A minibinder against a Streptomyces cupin

The binder covered a patch of the cupin 2 conserved barrel domain-containing protein from Streptomyces mangrovisoli. The patch comprised a short strand running into a loop, a second loop bearing acidic side chains, and helical segments, one near the C-terminus. The structures and binding effects described here all came from computation rather than measurement.

Target sequence: MPKVSKLTASRVQQFGPVTDRREDMDGYTVEFVSFAADADLDGPLQALPGGQCPCPHWGYVFAGHVRFVFDDHEEVYETGDAFYTPPGHRPYVDAGTELLQFSPTEQLAELEQAIAKWMSQQQDG

Starting binder, 78 residues: NMSPKELLKMLKSLYKRAGKISKKLAMDIFFQMRSLKILIRAIENGGDVDEARVERAMRYFESEAKELKRILEELEAQ

Modelled complex:
């Protein structure tokens, strides 16, 4: 059975102040995410219906604060919280946050493809 | 010494130059700009913005901008 730790993840991606360390495990992607600055996805999420992430997350906050905004409410998770975030959210993460999350690999890949497409369209300004 | 808005202008210039050379570098700069815009909005809105947190964030952004500029210049020299 595969396992992953923050330093052993086979894929490391950098998105400015956000470091994503991940491993795929039996249809789920496990991510250790570190935030060196306040971060959100409001721009890139415009590529999706409603400007919202369609991918669910199960996770844990090692340190910091994560705010997930939905159409009619929001949820805040802090150090020591385990959480479930259903589809239809926008994340706002405070600097210094360290979290773990599990997401279905296929749905996460669809989100990332939409973000990459949006990013390519922003090169001209 | 550099204001948040002055730093954002510098990052935008680096972003345009990086886009000609490295998609990876351009993506890193883009997300730095996005997080810096969050800080700028917080300052302009006058909410519960702790001065010490602003100073720490600006030190982070300035340090990263200098490193990104150095990397870009090395790539441009190749």
């Amino acid at each position: 059975m595969p396992k992953v730790s923050k330093l052993t993840a086979s894929r490391v991606q950098q998105f400015g102040p956000v470091t994503d360390r991940r491993e795929d495990m039996d249809g789920y992607t496990v991510e250790f995410v570190s935030f060196a600055a306040d971060a959100d996805l409001d721009g890139p999420l415009q590529a999706l219906p409603g400007g919202q992430c369609p991918c669910p997350h199960w996770g844990y906050v090692f340190a910091g604060h994560v705010r997930f905004v939905f159409d009619d409410h929001e949820e805040v998770y802090e150090t020591g919280d385990a959480f479930y975030t259903p589809p239809g959210h926008r994340p706002y993460v405070d600097a210094g946050t360290e979290l773990l999350q599990f997401s279905p690999t296929e749905q996460l890949a669809e989100l990332e493809q939409a973000i990459a497409k949006w990013m390519s369209q922003q090169q001209d300004g | 010494n550099m204001s948040p808005k002055e730093l954002l202008k510098m990052l935008k210039s680096l972003y345009k130059r990086a886009g000609k050379i490295s998609k990876k570098l351009a993506m890193d700069i883009f997300f730095q700009m996005r997080s810096l815009k969050i800080l700028i909005r917080a300052i302009e809105n006058g909410g519960d913005v702790d001065e010490a947190r602003v100073e720490r964030a600006m030190r982070y952004f300035e340090s990263e901008a200098k490193e990104l500029k150095r990397i870009l210049e090395e790539l441009e020299a190749q």

The binder's second helix ran across this surface, flanked by the first and third. Every change below was in the binder, and each variant was compared with the parent sequence, the best design up to that point. Changes were dropped unless the variant became the new parent.

Given Phe31→Met, Arg34→Glu and Phe61→Leu, the model expected greatly diminished binding. Phe31 had rested against the target's Phe15, Pro44 and Met119, Arg34 had formed a salt bridge with its Asp40, and Phe61 had met its Ala37. No reliable arrangement emerged, so the effects of removing two rings and reversing a charge could not be separated.

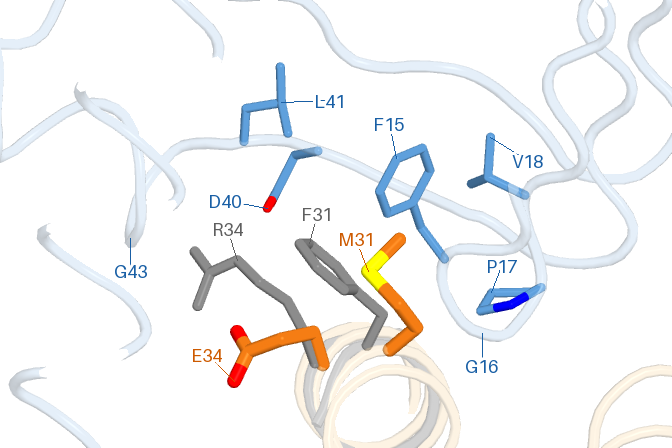
Phe31→Met and Arg34→Glu overlaid on the parent's pose near target Phe15 and Asp40, with old side chains gray, new ones orange and target residues blue. Dashes in these pictures mark polar contacts in a single prediction; the text follows the consensus of the predictions, so the two can differ.

The predicted outcome of Asp28→Asn with Gln32→Met was a much less stable complex. In the second helix, Asp28 had touched the target's Gln14 and hydrogen-bonded to its Gly16 backbone, while Gln32 lay over Gly16 and Pro17. The variant could not be placed with confidence, and the old contacts did not explain why such modest changes cost so much.

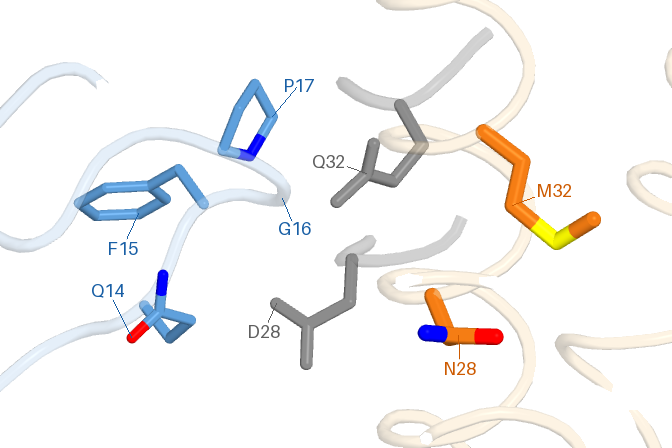
Asp28→Asn and Gln32→Met on the parent's pose, beside target Gln14, Gly16 and Pro17.

The binder bearing Asp28→Ser, Phe30→Leu and Phe31→Leu was predicted to stick far worse than the parent sequence. Phe30 had lain against the target's Trp118 and Met119, and Phe31 shared that methionine. The binding mode became uncertain, perhaps because leucines covered less of this nonpolar surface or serine reached Gly16 less well.

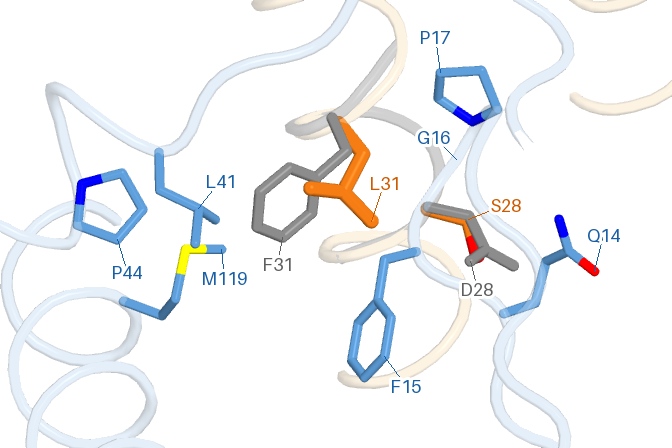
Asp28→Ser and Phe31→Leu on the parent's pose, near target Phe15, Gly16 and Pro44.

In silico, the affinity of the Arg34→Glu, Tyr60→Thr variant declined. The binder shifted, and Glu34 lay against the target's Met119 and Gln122 instead of Asp40. In the third helix, Tyr60 had covered the target's Pro17, Ala36 and Ala37, whereas the small threonine only grazed other residues, including Val12 and Gln14.

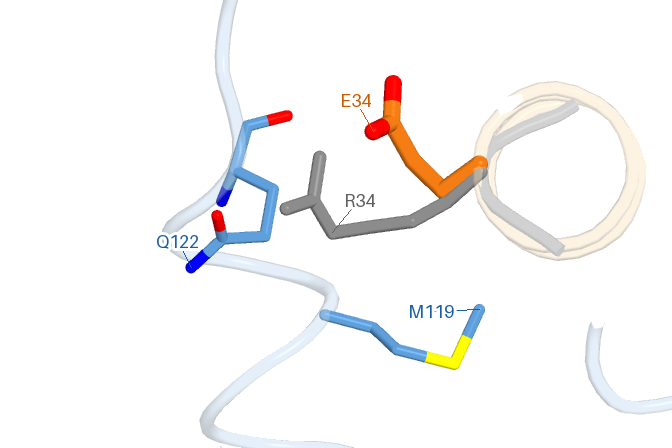
Arg34→Glu near target Met119 and Gln122, with the parent overlaid on the new pose.

Arg34→Gln, Ile38→Leu and Arg41→Leu together seemed to hurt predicted binding badly. All three positions had faced the target's acidic loop, with Ile38 lying along Asp38, Ala39 and Asp40, and Arg41 brushing Asp40. The model found no convincing placement, possibly reflecting the reshaped side chain at 38 or the combined loss of positive charge.

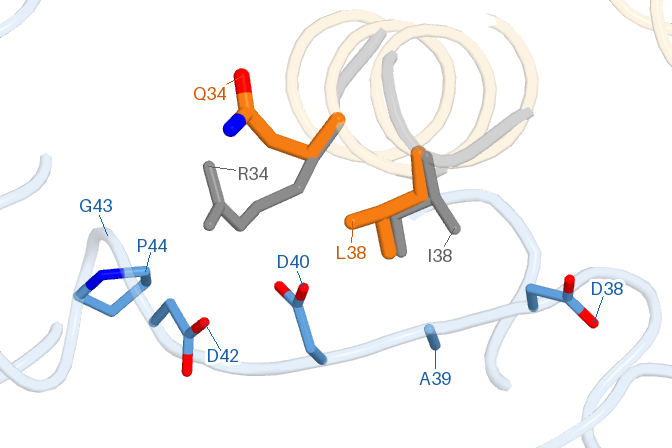
Arg34→Gln and Ile38→Leu on the parent's pose, beside target Asp38, Ala39 and Asp40.

With Ile38→Ala, Tyr60→Phe and Phe61→Tyr, the model expected much weaker binding. All three residues took new partners as the binder moved: Ala38 met the target's Ala36 and Ala95, both rings met its Glu98, and Tyr61 hydrogen-bonded to its Gly96 backbone. These contacts apparently made a poor substitute for the original site.

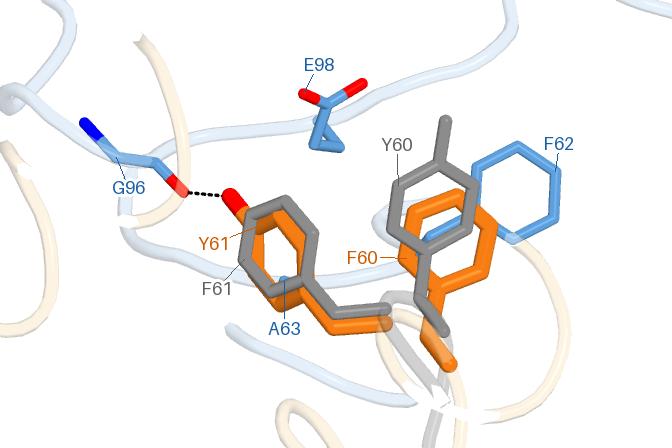
Tyr60→Phe and Phe61→Tyr near target Phe62, Gly96 and Glu98, with the parent overlaid on the new pose.

Gly19→Asp, Phe30→Lys and Tyr60→Phe sharply destabilized the modelled complex. Gly19, in the first helix, had only skimmed the target's Gln123. No dependable structure resulted. Lysine put a charge where a ring had met the target's Trp118 and Met119, a plausible penalty, though not one tested separately.

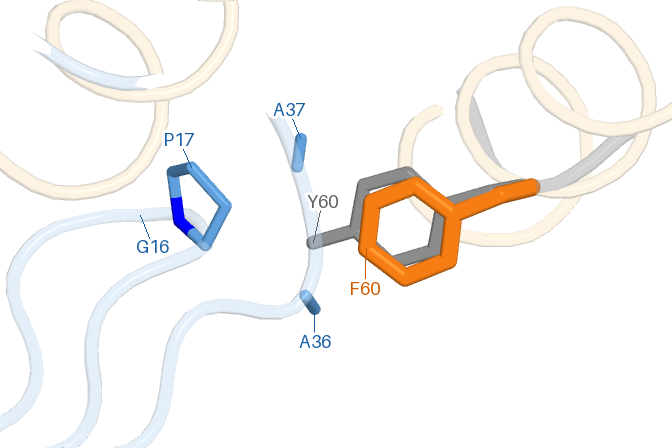
Tyr60→Phe on the parent's pose, near target Pro17, Ala36 and Ala37.

The binder carrying Arg53→Lys and Tyr60→Phe was expected to hold far less well, and its position was unresolved. Arg53, in the third helix, had made only glancing contact with the target's Asp38, and lysine kept its charge. Suspicion therefore fell on the missing tyrosine hydroxyl, although no hydrogen bond from it had been identified.

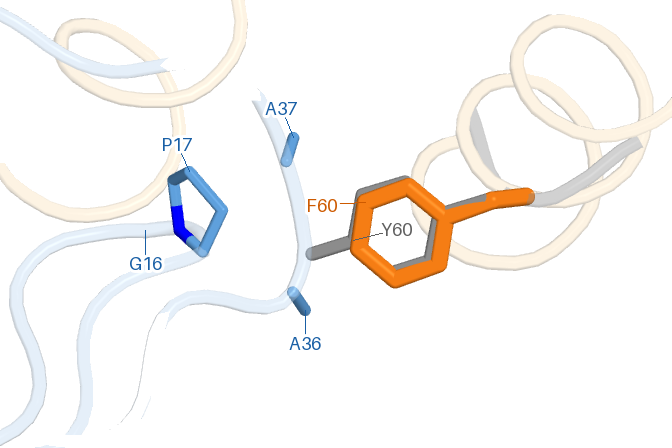
Arg53→Lys's companion change, Tyr60→Phe, on the parent's pose beside target Gly16, Pro17 and Ala37.

For Lys9→Arg with Asp28→Asn, computed affinity improved, and this variant became the parent sequence. Position 9, in the first helix, had no lasting target contact either way. Asn28 kept the contact with the target's Gln14 and the hydrogen bond to its Gly16 backbone. A neutral amide could evidently do the aspartate's job, but these contacts did not explain the gain.

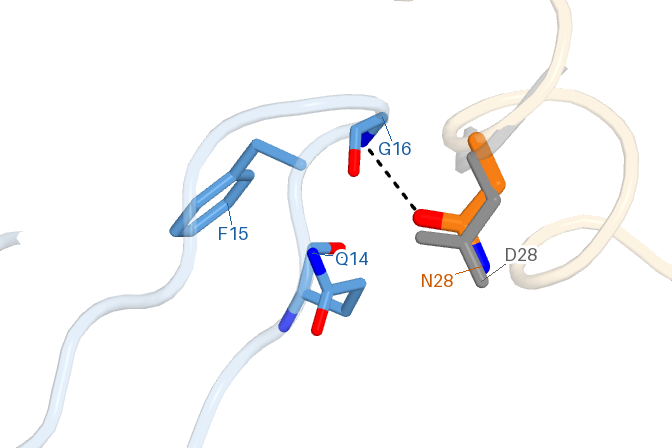
Asp28→Asn beside target Gln14, Phe15 and Gly16.

Phe31→Trp with Ile38→Met appeared to harm predicted binding. Met38 kept isoleucine's partners. Trp31 still met the target's Phe15 and Pro44, but exchanged Leu41 for Trp118 and Met119. Some contacts formed elsewhere, while the binder's Tyr15, Met27 and Asn28 lost packing against the target's Gln123, Phe15 and Gln14, respectively. The larger ring may have crowded its neighbours out of position.

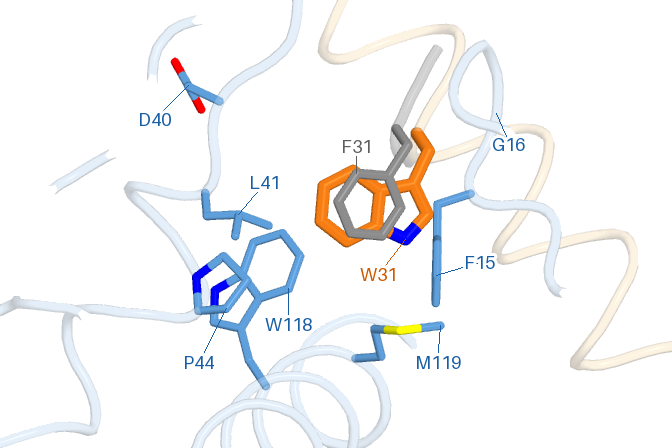
Phe31→Trp among target Phe15, Leu41, Pro44, Trp118 and Met119.

Given Phe31→Leu and Ile38→Thr, the model expected severely diminished binding and settled on no clear arrangement. Leucine offered less surface to the target's Phe15, Leu41 and Pro44, and threonine was smaller and more polar against its acidic loop. Either could have loosened the fit.

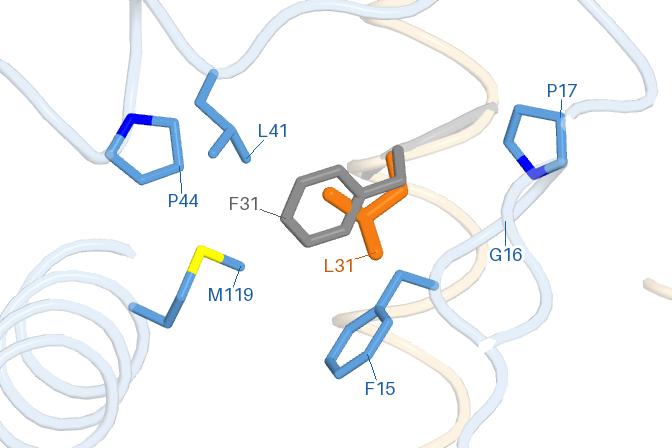
Phe31→Leu on the parent's pose, near target Phe15, Leu41 and Pro44.

Tyr15→Phe, Gln32→Met and Ala57→Ser left the predicted complex about as stable as before. The binder's Tyr15 had touched the target's Gln123; phenylalanine also reached Met119 and Gln122, and its backbone hydrogen-bonded to Gln123. Met32 kept glutamine's contacts, so methionine was tolerable here, and position 57 remained without a steady partner. Small gains in the second helix came with the loss of Tyr60's contact to the target's Ala37.

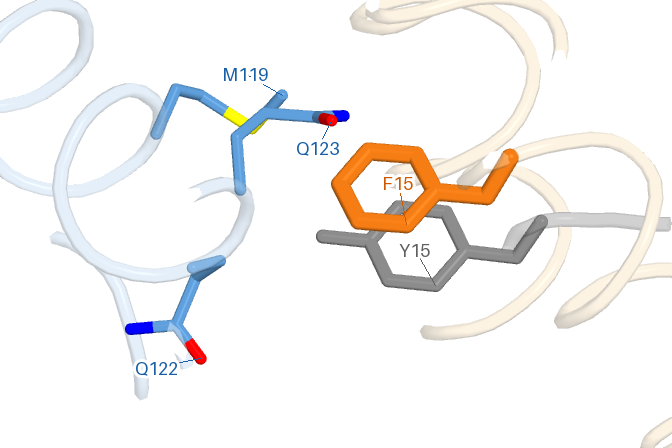
Tyr15→Phe beside target Met119, Gln122 and Gln123.

The binder bearing Tyr15→Phe, Ile21→Val and Arg34→Glu was predicted to stick better, and it became the parent sequence. Its Phe15 again made the broader contact with the target's terminal helix, and its Lys16 gained a hydrogen bond to the Gln122 backbone. Position 21 had no steady target contact. Glu34 replaced the salt bridge to the target's Asp40 with a nearby like charge, normally unfavorable. That bridge was thus dispensable here, but no single change could be credited with the gain.

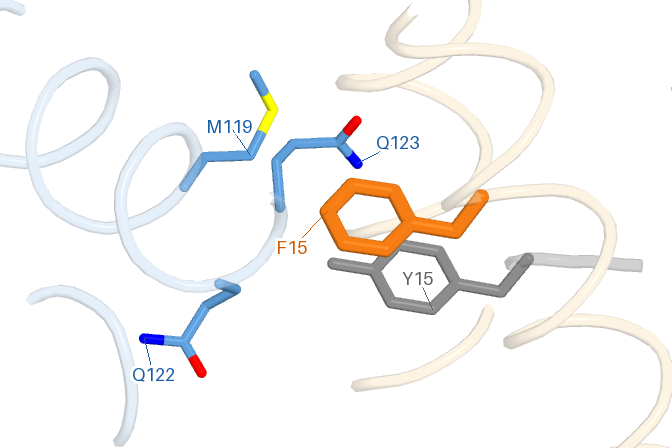
Tyr15→Phe with target Met119, Gln122 and Gln123.

In silico, the Lys24→Arg, Arg53→Lys, Glu62→Ile variant was on par with the parent sequence. Arg53 by now formed a salt bridge with the target's Asp38, and lysine preserved it. Arg24 just reached the target's Val12, and position 62 had no persistent contact. This tolerance of Lys53 added to the earlier suspicion of Tyr60→Phe.

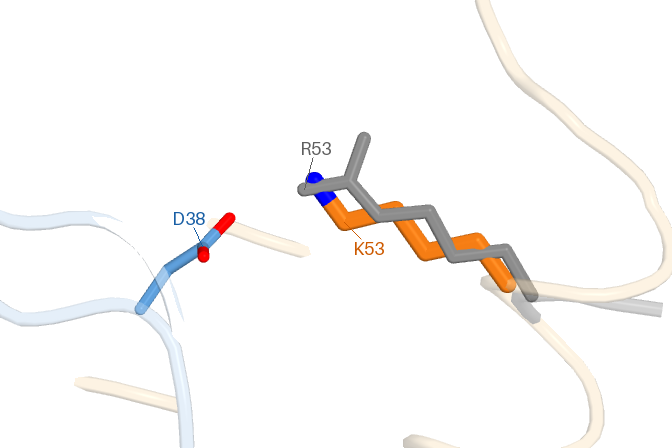
Arg53→Lys beside target Asp38.

Gly19→Ala with Phe61→Leu seemed to hurt computed binding. Alanine pressed closer to the target's Gln123, while the binder's Phe15 and Lys16 lost hydrogen bonds to Gln123 and Gln122, respectively. Leu61 no longer reached the target's Ala37. Even a methyl group may have been too much at 19, though the lost ring offered another explanation.

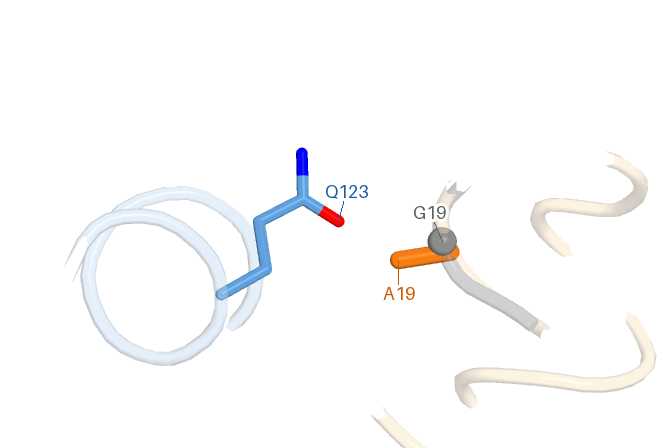
Gly19→Ala beside target Gln123.

With Asn28→Tyr, Phe30→Ser and Ile38→Leu, the model expected far poorer binding and gave no trustworthy placement. Tyrosine was bulky for the site beside the target's Gln14 and Gly16, serine was too small to replace a ring against Pro44, Trp118 and Met119, and leucine altered the branching at 38. Any of these could have contributed.

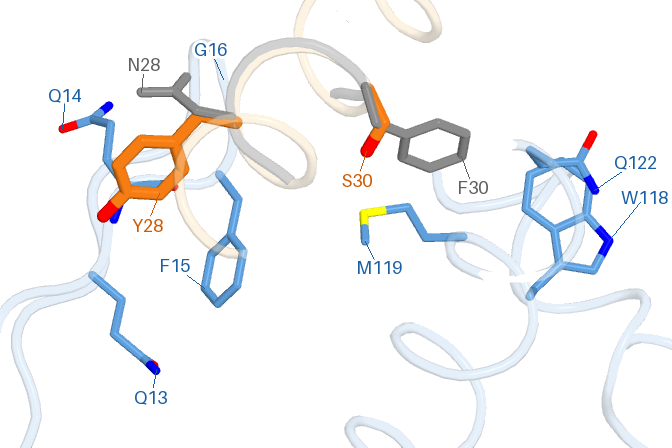
Asn28→Tyr and Phe30→Ser on the parent's pose, near target Gln14, Gly16, Trp118 and Met119.

The predicted outcome of Met27→Val, Phe30→Gly and Ile38→Tyr was strong destabilization, with no well-defined complex. Met27 had reached the target's Phe15, Ala116 and Met119. Shortening it and removing the ring at 30 probably hollowed out the nonpolar contact. Glycine also tends to weaken helices, and tyrosine may have crowded the target's acidic loop.

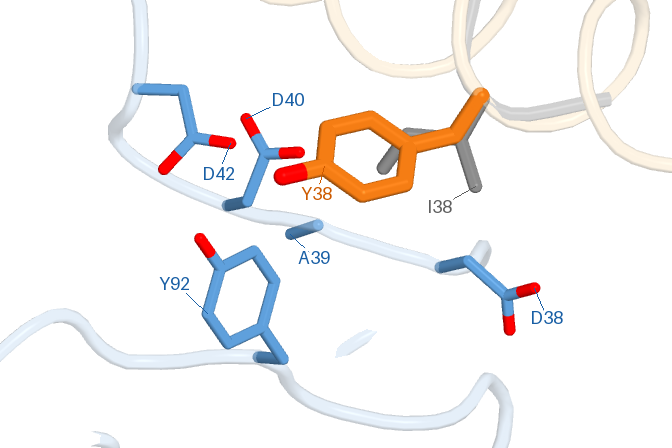
Ile38→Tyr on the parent's pose, beside target Asp38, Ala39 and Asp40.

The binder bearing Gly19→Gln and Ser35→Ile was expected to stick much worse, and its position was uncertain. Ser35 had sat against the target's Pro17 and hydrogen-bonded to its Asp38 backbone, a bond that isoleucine's side chain could not make. Glutamine also added bulk near the target's Gln123.

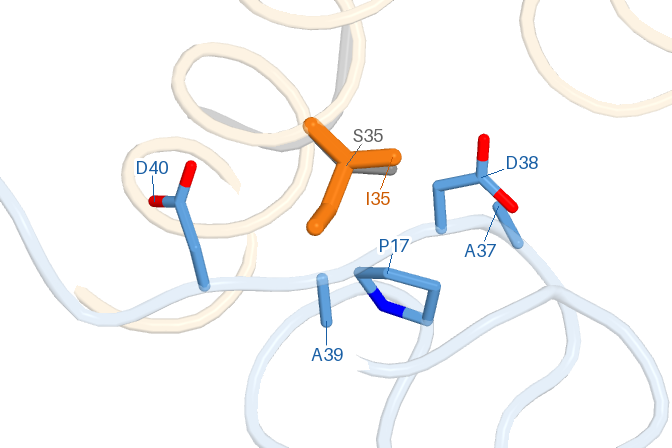
Ser35→Ile on the parent's pose, near target Pro17 and Asp38.

The best design carried Lys9→Arg, Tyr15→Phe, Ile21→Val, Asp28→Asn and Arg34→Glu. It was predicted to bind better than the starting binder, with a confidently modelled interface.

Final sequence: NMSPKELLRMLKSLFKRAGKVSKKLAMNIFFQMESLKILIRAIENGGDVDEARVERAMRYFESEAKELKRILEELEAQ

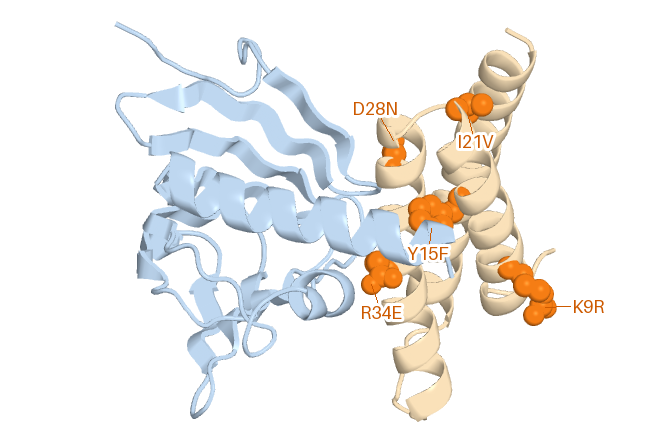
The final complex, with the target pale blue, the binder pale orange and side chains differing from the start as orange spheres.

Because changes always came in groups, the lessons for single positions remained inferences. The predictions favored a nonpolar centre of binder Met27, Phe30 and Phe31 against the target's Phe15, Pro44, Trp118 and Met119. Around it they favored binder Asn28 and Ser35 as compact hydrogen-bonding partners for the target's backbone, Ile38 along the acidic loop, and Tyr60 and Phe61 by the target's Ala37. The binder's Phe15 and Lys16 engaged the target's terminal helix, while Arg41 and a positive side chain at 53 paired with its Asp40 and Asp38. Binder position 32 accepted glutamine or methionine, and 34 did not need a positive charge. The predictions argued against replacing the rings at 30, 31, 60 or 61, altering Ile38, or adding bulk at Gly19 or Ser35.